Minibinder design against the ADP-ribose pyrophosphatase YjhB

The target was YjhB, a NUDIX family ADP-ribose pyrophosphatase from Actinomycetes.

Target sequence: MTTPEPFRPHVGVHLILVEAGKVLLLLRANTGFADGSWSVPGGCLDAGETLPEGAAREAREELGIVIDPADLTFAGLCHHADPDGQARIGVFFAATRWAGEPVNAEPTKCDKIDWFGLDDLPDDVVAYIRTGIDAFRRNETFTLDGWQDRRAA

Starting binder sequence: MSEAERELFRELAEIVEDPDLSLREKERRINRTVRPYRQGGDVNQAVVIEILFDIVELLILIEQEAAQ

This is the structural model for those sequences.
């Protein structure tokens, strides 16, 4: 691929699924990034989707559950830098209702799923994901992650 | 875009464009400014998200210019 492309920020959608004061996390495996760390359901937005539609699709693909996009509430936006210096935008949606029971529906990229207290997350959560969950808890909708570290490096 | 939505964008852009604010200060002020709009009323949730995307793009451009 030799054609130059204009800068296009990578947009991810992320789900904060809440039940009984707990959030659902997935333990990353075989993804090439932060493997062995906990994250939330989510992924890249596909062409032709709204952000809530993309979040709902990822929930079906990764967990086998059905979330009506109208039941997704905007929880926040995180502007973050990956360890390799690439800027990304993560959009977080919260939901408390869905159809079906969550299962690990993508086991080649996820070792397990589990529920954690919102105030008792495991120590090893992907940094920008922790930032997004913590912001949700503080009722804050805009966060920066990793940008100060770029100047120190 | 409603008048309230235009005001939100203008206020956020002023924060982002302020060269005297650190990134952490911009983050805090953006959150304070957005908070009254999050719960609906005159500003649509989808429009708030679009405004924040525009603000992130503006921030990226300003930070790239400052790094040169």
């Amino acid at each position: 691929m030799t054609t130059p492309e204009p800068f296009r920020p990578h947009v991810g959608v992320h789900l904060i699924l809440v039940e009984a004061g707990k959030v659902l996390l997935l333990l990353r495996a075989n993804t090439g990034f932060a493997d062995g760390s906990w994250s939330v359901p989510g992924g890249c937005l596909d062409a032709g989707e709204t952000l809530p539609e993309g979040a709902a699709r990822e929930a079906r693909e990764e967990l086998g559950i059905v979330i009506d996009p109208a039941d997704l509430t905007f929880a926040g936006l995180c502007h973050h830098a990956d360890p390799d210096g690439q800027a990304r935008i993560g959009v977080f949606f919260a939901a408390t209702r869905w159809a079906g029971e969550p299962v690990n529906a993508e086991p080649t990229k996820c070792d397990k799923i589990d529920w954690f207290g919102l105030d008792d997350l495991p120590d090893d959560v992907v940094a920008y994901i922790r930032t997004g969950i913590d912001a949700f808890r503080r009722n804050e909708t805009f966060t920066l992650d990793g940008w100060q570290d770029r100047r120190a490096a | 875009m409603s008048e309230a939505e235009r005001e939100l964008f203008r206020e956020l852009a002023e924060i982002v464009e302020d060269p005297d604010l650190s990134l952490r200060e911009k983050e805090r002020r953006i959150n304070r400014t957005v908070r009254p709009y999050r719960q609906g009323g005159d500003v649509n949730q989808a429009v708030v998200i679009e405004i924040l995307f525009d603000i992130v793009e503006l921030l990226i451009l300003i930070e790239q210019e400052a790094a040169q």

All structures and binding effects here were computed rather than measured, and they may be mistaken.

1. The first candidate carried E27Q. Glu27, in the binder's second helix, lay against the target's Phe142 and Thr143 and hydrogen-bonded to the backbone of Leu144. The predicted effect on binding was neutral, so the starting design remained the incumbent, or best design so far. Gln27 kept all three contacts, which suggested that the negative charge was dispensable.

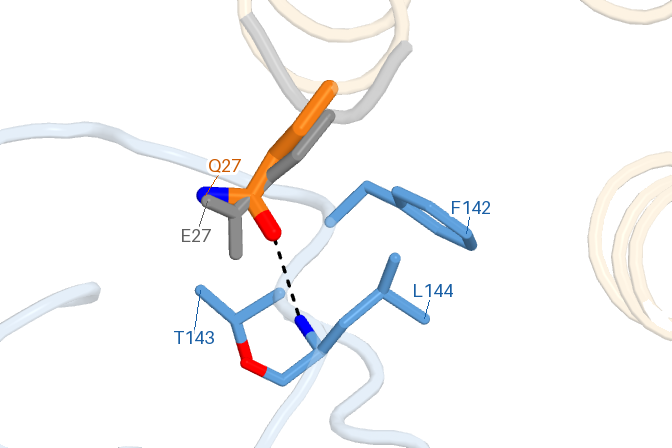
E27Q beside the target's Phe142, Thr143 and Leu144, with the old side chain in gray, the new one in orange and target residues in blue. The close-ups each come from a single predicted structure, whose polar contacts are dashed; the text counts only contacts that most of the models share.

2. V48L changed a residue in the binder's third helix that only grazed the target's Phe74. As a result of the mutation, a large gain in affinity was predicted, and this candidate became the incumbent. Leu48 rested against Phe74, and the binder's Val34 and Arg38 made new contacts with the target's Thr141. Leucine probably supplied the reach needed to cover the aromatic ring, and it also suits a helix better than valine.

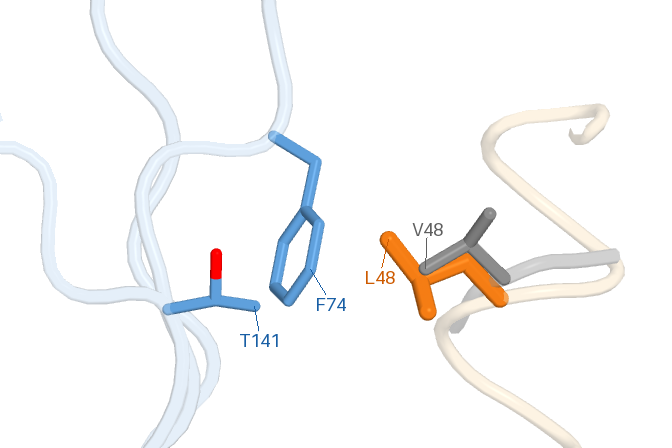
V48L with the target's Phe74 and Thr141.

3. N31Q lengthened a second-helix residue that touched the target's Glu140 and Phe142 and hydrogen-bonded to the backbone of Thr141 and Phe142. The candidate was predicted to be a much worse binder than the incumbent. Gln31 lost the Thr141 bond and the packing against Phe142, and the binder's Val34 and Arg38 lost contacts with Thr141. The extra methylene probably put the amide out of register with the target backbone.

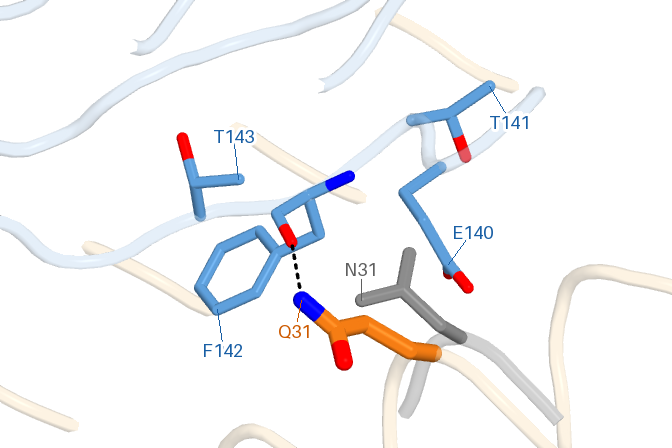
N31Q with target residues Glu140 to Thr143.

4. Q64D altered a third-helix residue with no lasting hold on the target. Predicted affinity stayed about level with the incumbent, which was retained. Asp64 found no steady partner either, so the position seemed to lie outside the working interface.

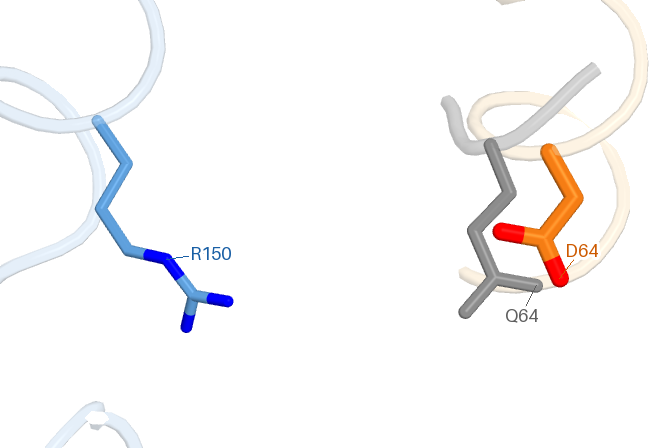
Q64D with the target's Arg150.

5. V56Q replaced a third-helix valine that sat against the target's His79, Ile89 and Phe142. Predicted binding moved sharply downward. The candidate could not be placed reliably on the target, leaving no contacts to interpret. A longer, polar side chain was presumably hard to bury in this largely nonpolar spot.

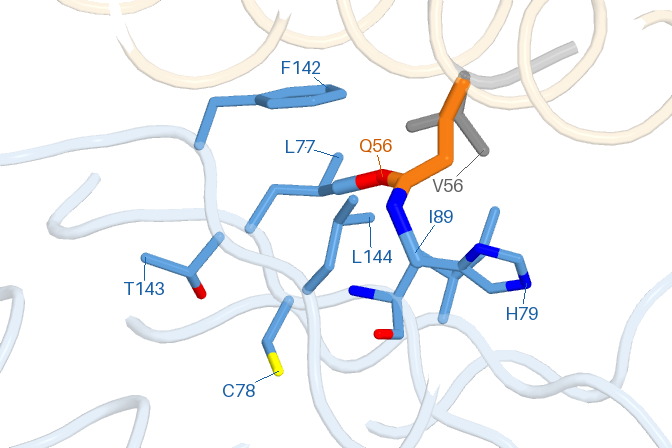
V56Q among target residues including His79, Ile89 and Phe142.

6. L48P exchanged the binder leucine that covered the target's Phe74. With this mutation, a great deal of predicted affinity was lost. Pro48 had no steady contact, and the binder's Gln45 let go of the target's Thr73 and Phe74, including its backbone hydrogen bond. Proline cannot donate a helical hydrogen bond, so it probably distorted the helix as well as uncovering the ring.

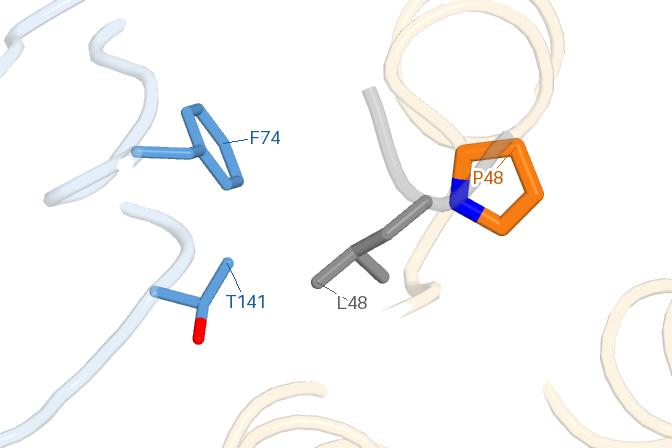
L48P with the target's Phe74 and Thr141.

7. R38T shortened a second-helix arginine that hydrogen-bonded to the backbone of the target's Phe74 and both bonded to and lay against Thr141. The prediction marked this candidate as a far poorer binder. Thr38 still touched Thr141 but made neither hydrogen bond. The binder's Val34 also left the target's Thr141, and Leu52 left Leu77. Threonine was probably too short to link the two target segments.

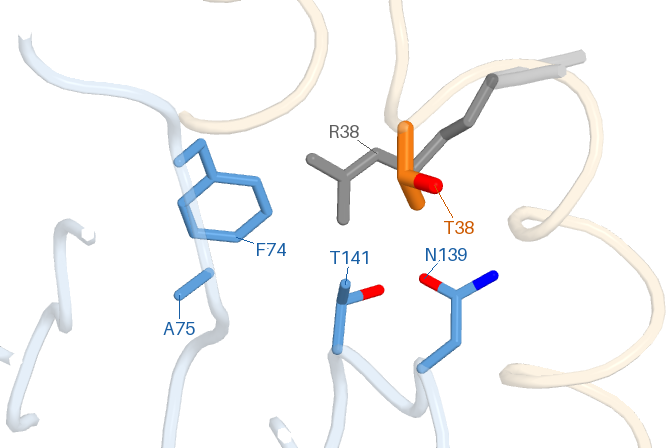
R38T with the target's Phe74, Ala75, Asn139 and Thr141.

8. F53Y added a hydroxyl to a third-helix ring nestled among the target's Val11, Leu77, Ile89 and Val91. Relative to the incumbent, modelled affinity decreased. Tyr53 kept Val11 and Ile89 and reached Pro9 but lost Leu77 and Val91, while the binder's Ile49 picked up Val91. The hydroxyl made no hydrogen bond and probably shifted the ring within this hydrophobic pocket.

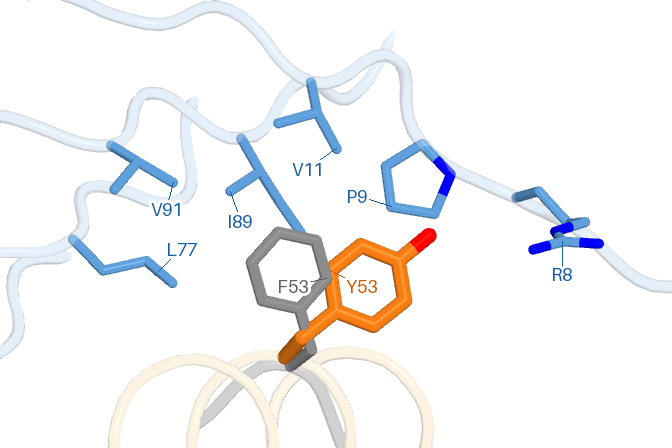
F53Y with target residues including Pro9, Val11, Leu77, Ile89 and Val91.

9. N31L put a nonpolar side chain in place of the binder asparagine that bonded to the backbone of the target's Thr141 and Phe142. The direction of predicted binding was steeply downward, and no dependable bound arrangement emerged. Leucine is close to asparagine in size but its side chain cannot form hydrogen bonds. Together with N31Q, this implied that the site needed both an amide and the right length.

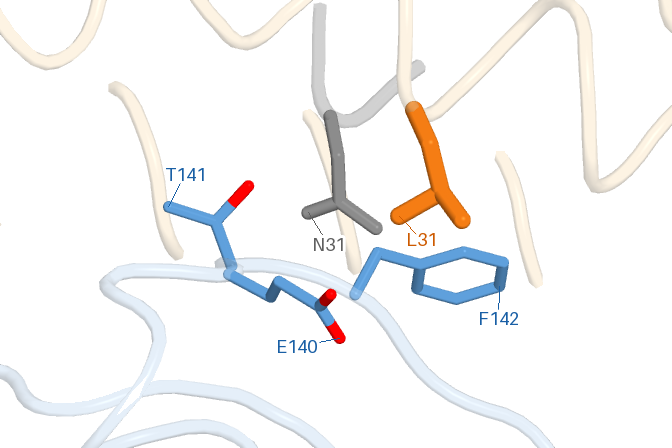
N31L with the target's Glu140, Thr141 and Phe142.

10. E63D shortened a third-helix glutamate that had no regular partner on the target. Predicted affinity was neither gained nor lost to any clear degree, and the incumbent stood. Asp63 did form a salt bridge with the target's Arg150. Such a pairing at the edge of an interface may add little, because water competes for both charges.

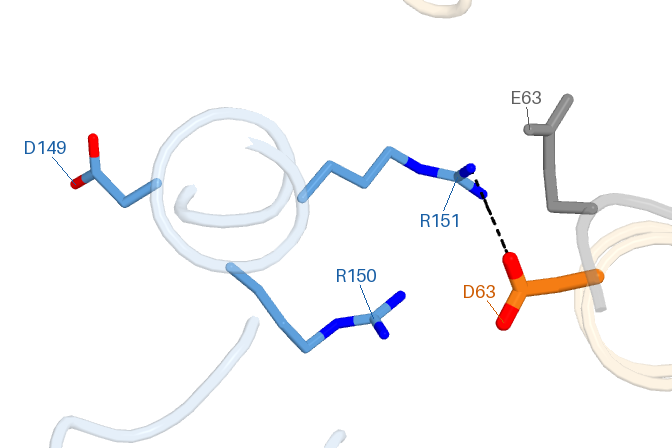
E63D with the target's Asp149, Arg150 and Arg151.

11. I30L swapped isomers at a second-helix position that leaned on the target's Phe142. By the prediction, this was a much weaker binder. Leu30 still touched Phe142, and the contacts did not explain the drop. Isoleucine's branching may have mattered for the close fit to the ring or between the binder's own helices.

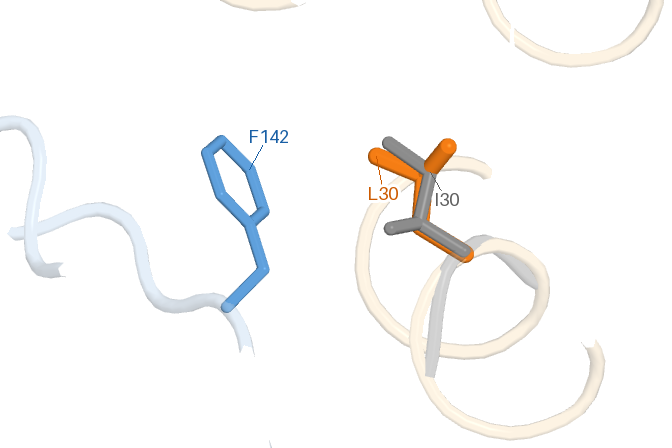
I30L with the target's Phe142.

12. I49A trimmed a third-helix residue that met the target's Phe74 and Phe93. Computed affinity fell far below that of the incumbent. Ala49 remained next to both rings, but the binder's Gln45 lost Thr73 and its bond to the Phe74 backbone, and Leu23 lost the target's Leu144. New contacts with the target's Phe7, Leu77 and Phe142 did not compensate. Alanine probably left a gap that let the binder shift.

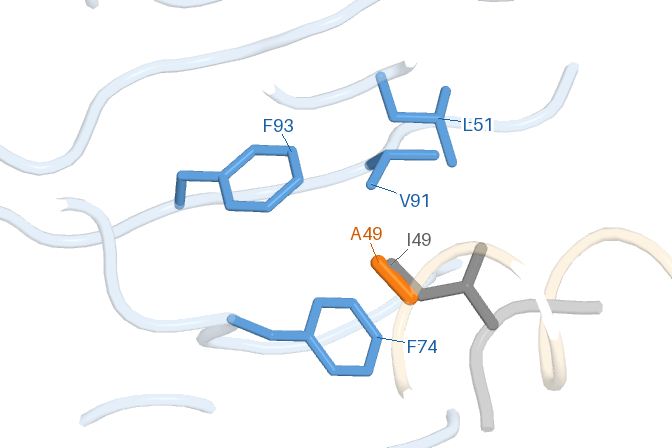
I49A with the target's Leu51, Phe74, Val91 and Phe93.

13. R38L removed the binder arginine that hydrogen-bonded to the target's Thr141 and Phe74 backbone. Predicted binding went down, though less steeply than with R38T. Leu38 only brushed Thr141, and the binder's Val34 lost its contact there. Both replacements pointed to a need for a long hydrogen-bond donor. Leucine may have cost less because it favors a helix more than threonine does.

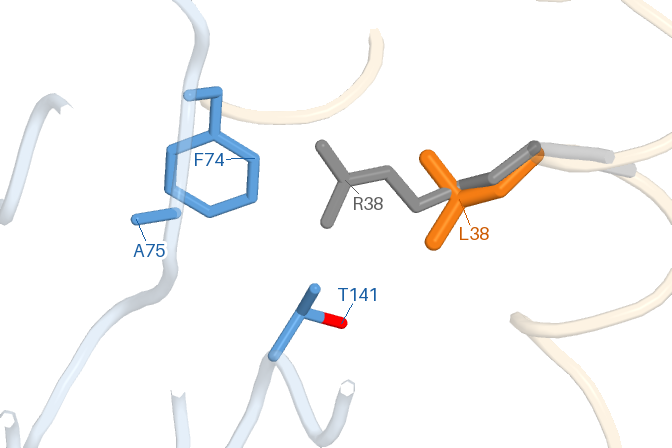
R38L with the target's Phe74, Ala75 and Thr141.

14. L52Y enlarged a third-helix residue that lay against the target's Phe74 and Leu77. The mutation brought a gain in predicted affinity, and the candidate, carrying V48L and L52Y, became the incumbent. Tyr52 kept both contacts, added Thr141 and Phe142, and hydrogen-bonded to Thr141. The binder's Arg38 moved its hydrogen bonds from Phe74 and Thr141 to Asn139, Arg35 formed a salt bridge with the target's Glu140, and Val34 left Thr141. The ring probably filled spare room and, unlike Tyr53, had a partner for its hydroxyl.

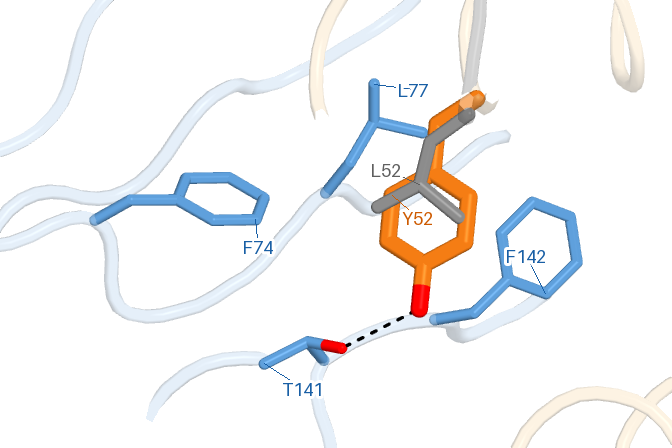
L52Y with the target's Phe74, Leu77, Thr141 and Phe142.

15. E27R reversed the charge of the binder residue that now touched the target's Thr143 and bonded to the Leu144 backbone. This was predicted to be a roughly neutral change, and it was not kept. Arg27 lay along the target's Phe142, Thr143 and Leu144 and paired with Glu140. However, it lacked the backbone bond and came near the target's like-charged Arg138, while the binder's Arg35 lost its own bridge to Glu140. The gains and losses plausibly cancelled.

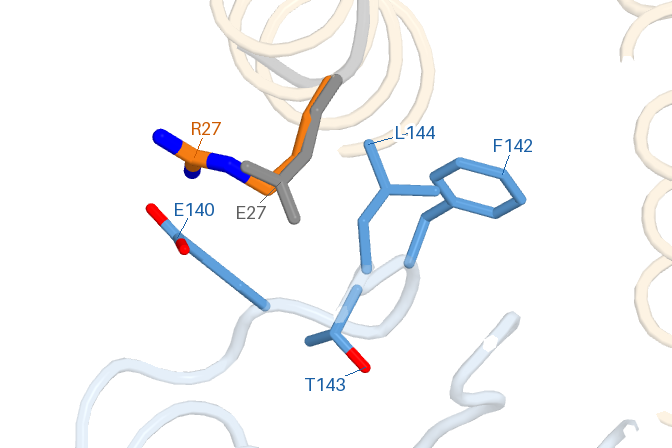
E27R with the target's Glu140, Phe142, Thr143 and Leu144.

16. S22K changed a binder loop serine that hydrogen-bonded to the target's Asp149. Modelled affinity was maintained, and the incumbent stayed. Lys22 made no steady contact, even with that acidic residue on offer. The serine's peripheral bond therefore seemed to be worth little.

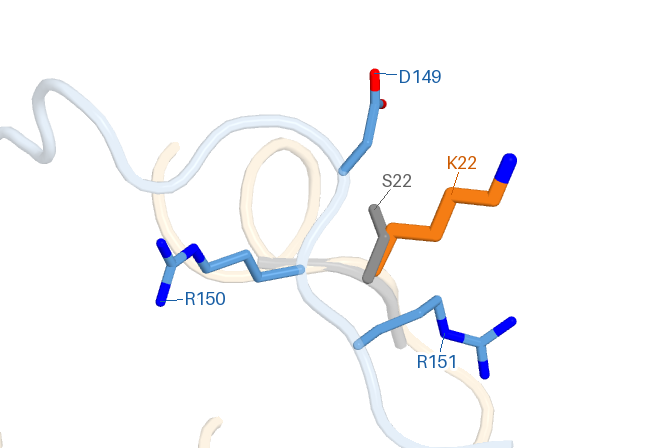
S22K with the target's Asp149, Arg150 and Arg151.

17. E27M substituted a nonpolar chain for the binder glutamate beside the target's Thr143 and Leu144. Predicted binding turned strongly downward, and the complex could not be modelled with confidence. Arginine had been tolerated without the Leu144 bond, so losing that bond was an incomplete explanation. The position more likely needed a polar end group of some kind.

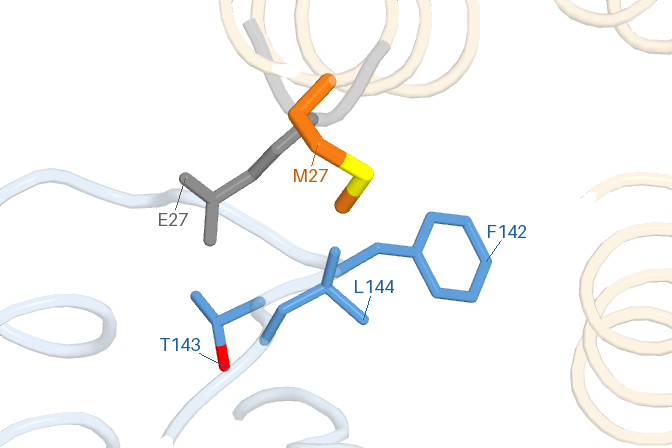
E27M with the target's Phe142, Thr143 and Leu144.

18. E27Q was tried on the incumbent containing Tyr52, where Glu27 touched the target's Thr143 and bonded to the Leu144 backbone. The mutation yielded no clear gain or loss of predicted affinity and was not adopted. Gln27 preserved both contacts, although the binder's Arg35 lost its salt bridge to the target's Glu140. Neither that bridge nor the charge at position 27 appeared essential.

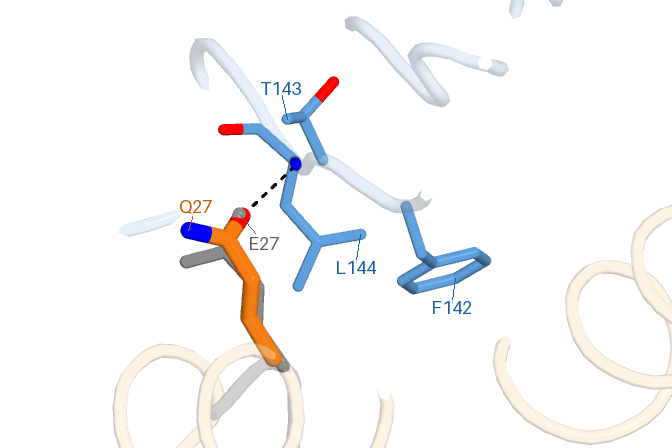
E27Q with the target's Phe142, Thr143 and Leu144.

The best design overall was candidate 14, which carried V48L and L52Y. Its interface was modelled with confidence, and it was predicted to bind far better than the starting design.

Final binder sequence: MSEAERELFRELAEIVEDPDLSLREKERRINRTVRPYRQGGDVNQAVLIEIYFDIVELLILIEQEAAQ

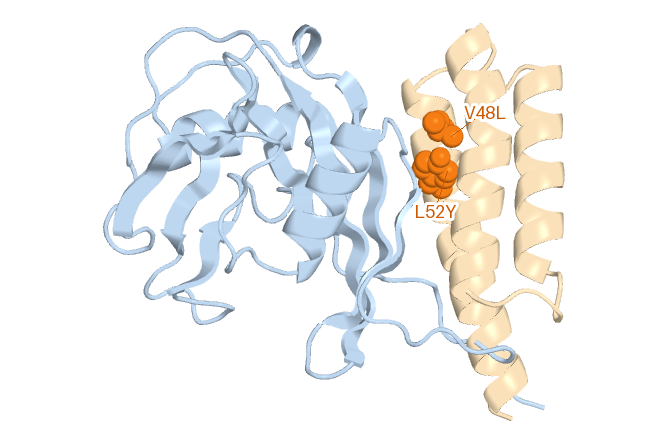
The final complex, with the target in pale blue, the binder in pale orange and the side chains that differ from the start as orange spheres.

The predictions favored a binder that covered the target's hydrophobic strand residues with closely fitted side chains. On the third helix, that meant leucine at 48 against Phe74, the bulk of isoleucine at 49 against Phe74 and Phe93, phenylalanine at 53 among Val11, Leu77, Ile89 and Val91, and a compact nonpolar valine at 56 by His79, Ile89 and Phe142. Tyrosine was favored at 52, where it spanned Phe74 to Phe142 and bonded to Thr141.

Along the target's stretch from Asn139 to Leu144, the predictions favored mostly polar partners from the second helix: asparagine at 31 for the backbone, arginine at 38 for its reach and hydrogen bonds, and a polar residue of any charge at 27. Position 30 preferred isoleucine to leucine against Phe142.

The changes to avoid, on these predictions, were proline at 48, a small residue at 49, added polarity at 53 or 56, nonpolar replacements at 27, 31 or 38, a longer amide at 31 and a short side chain at 38. The charge and length changes tried at binder positions 22, 63 and 64 made little predicted difference.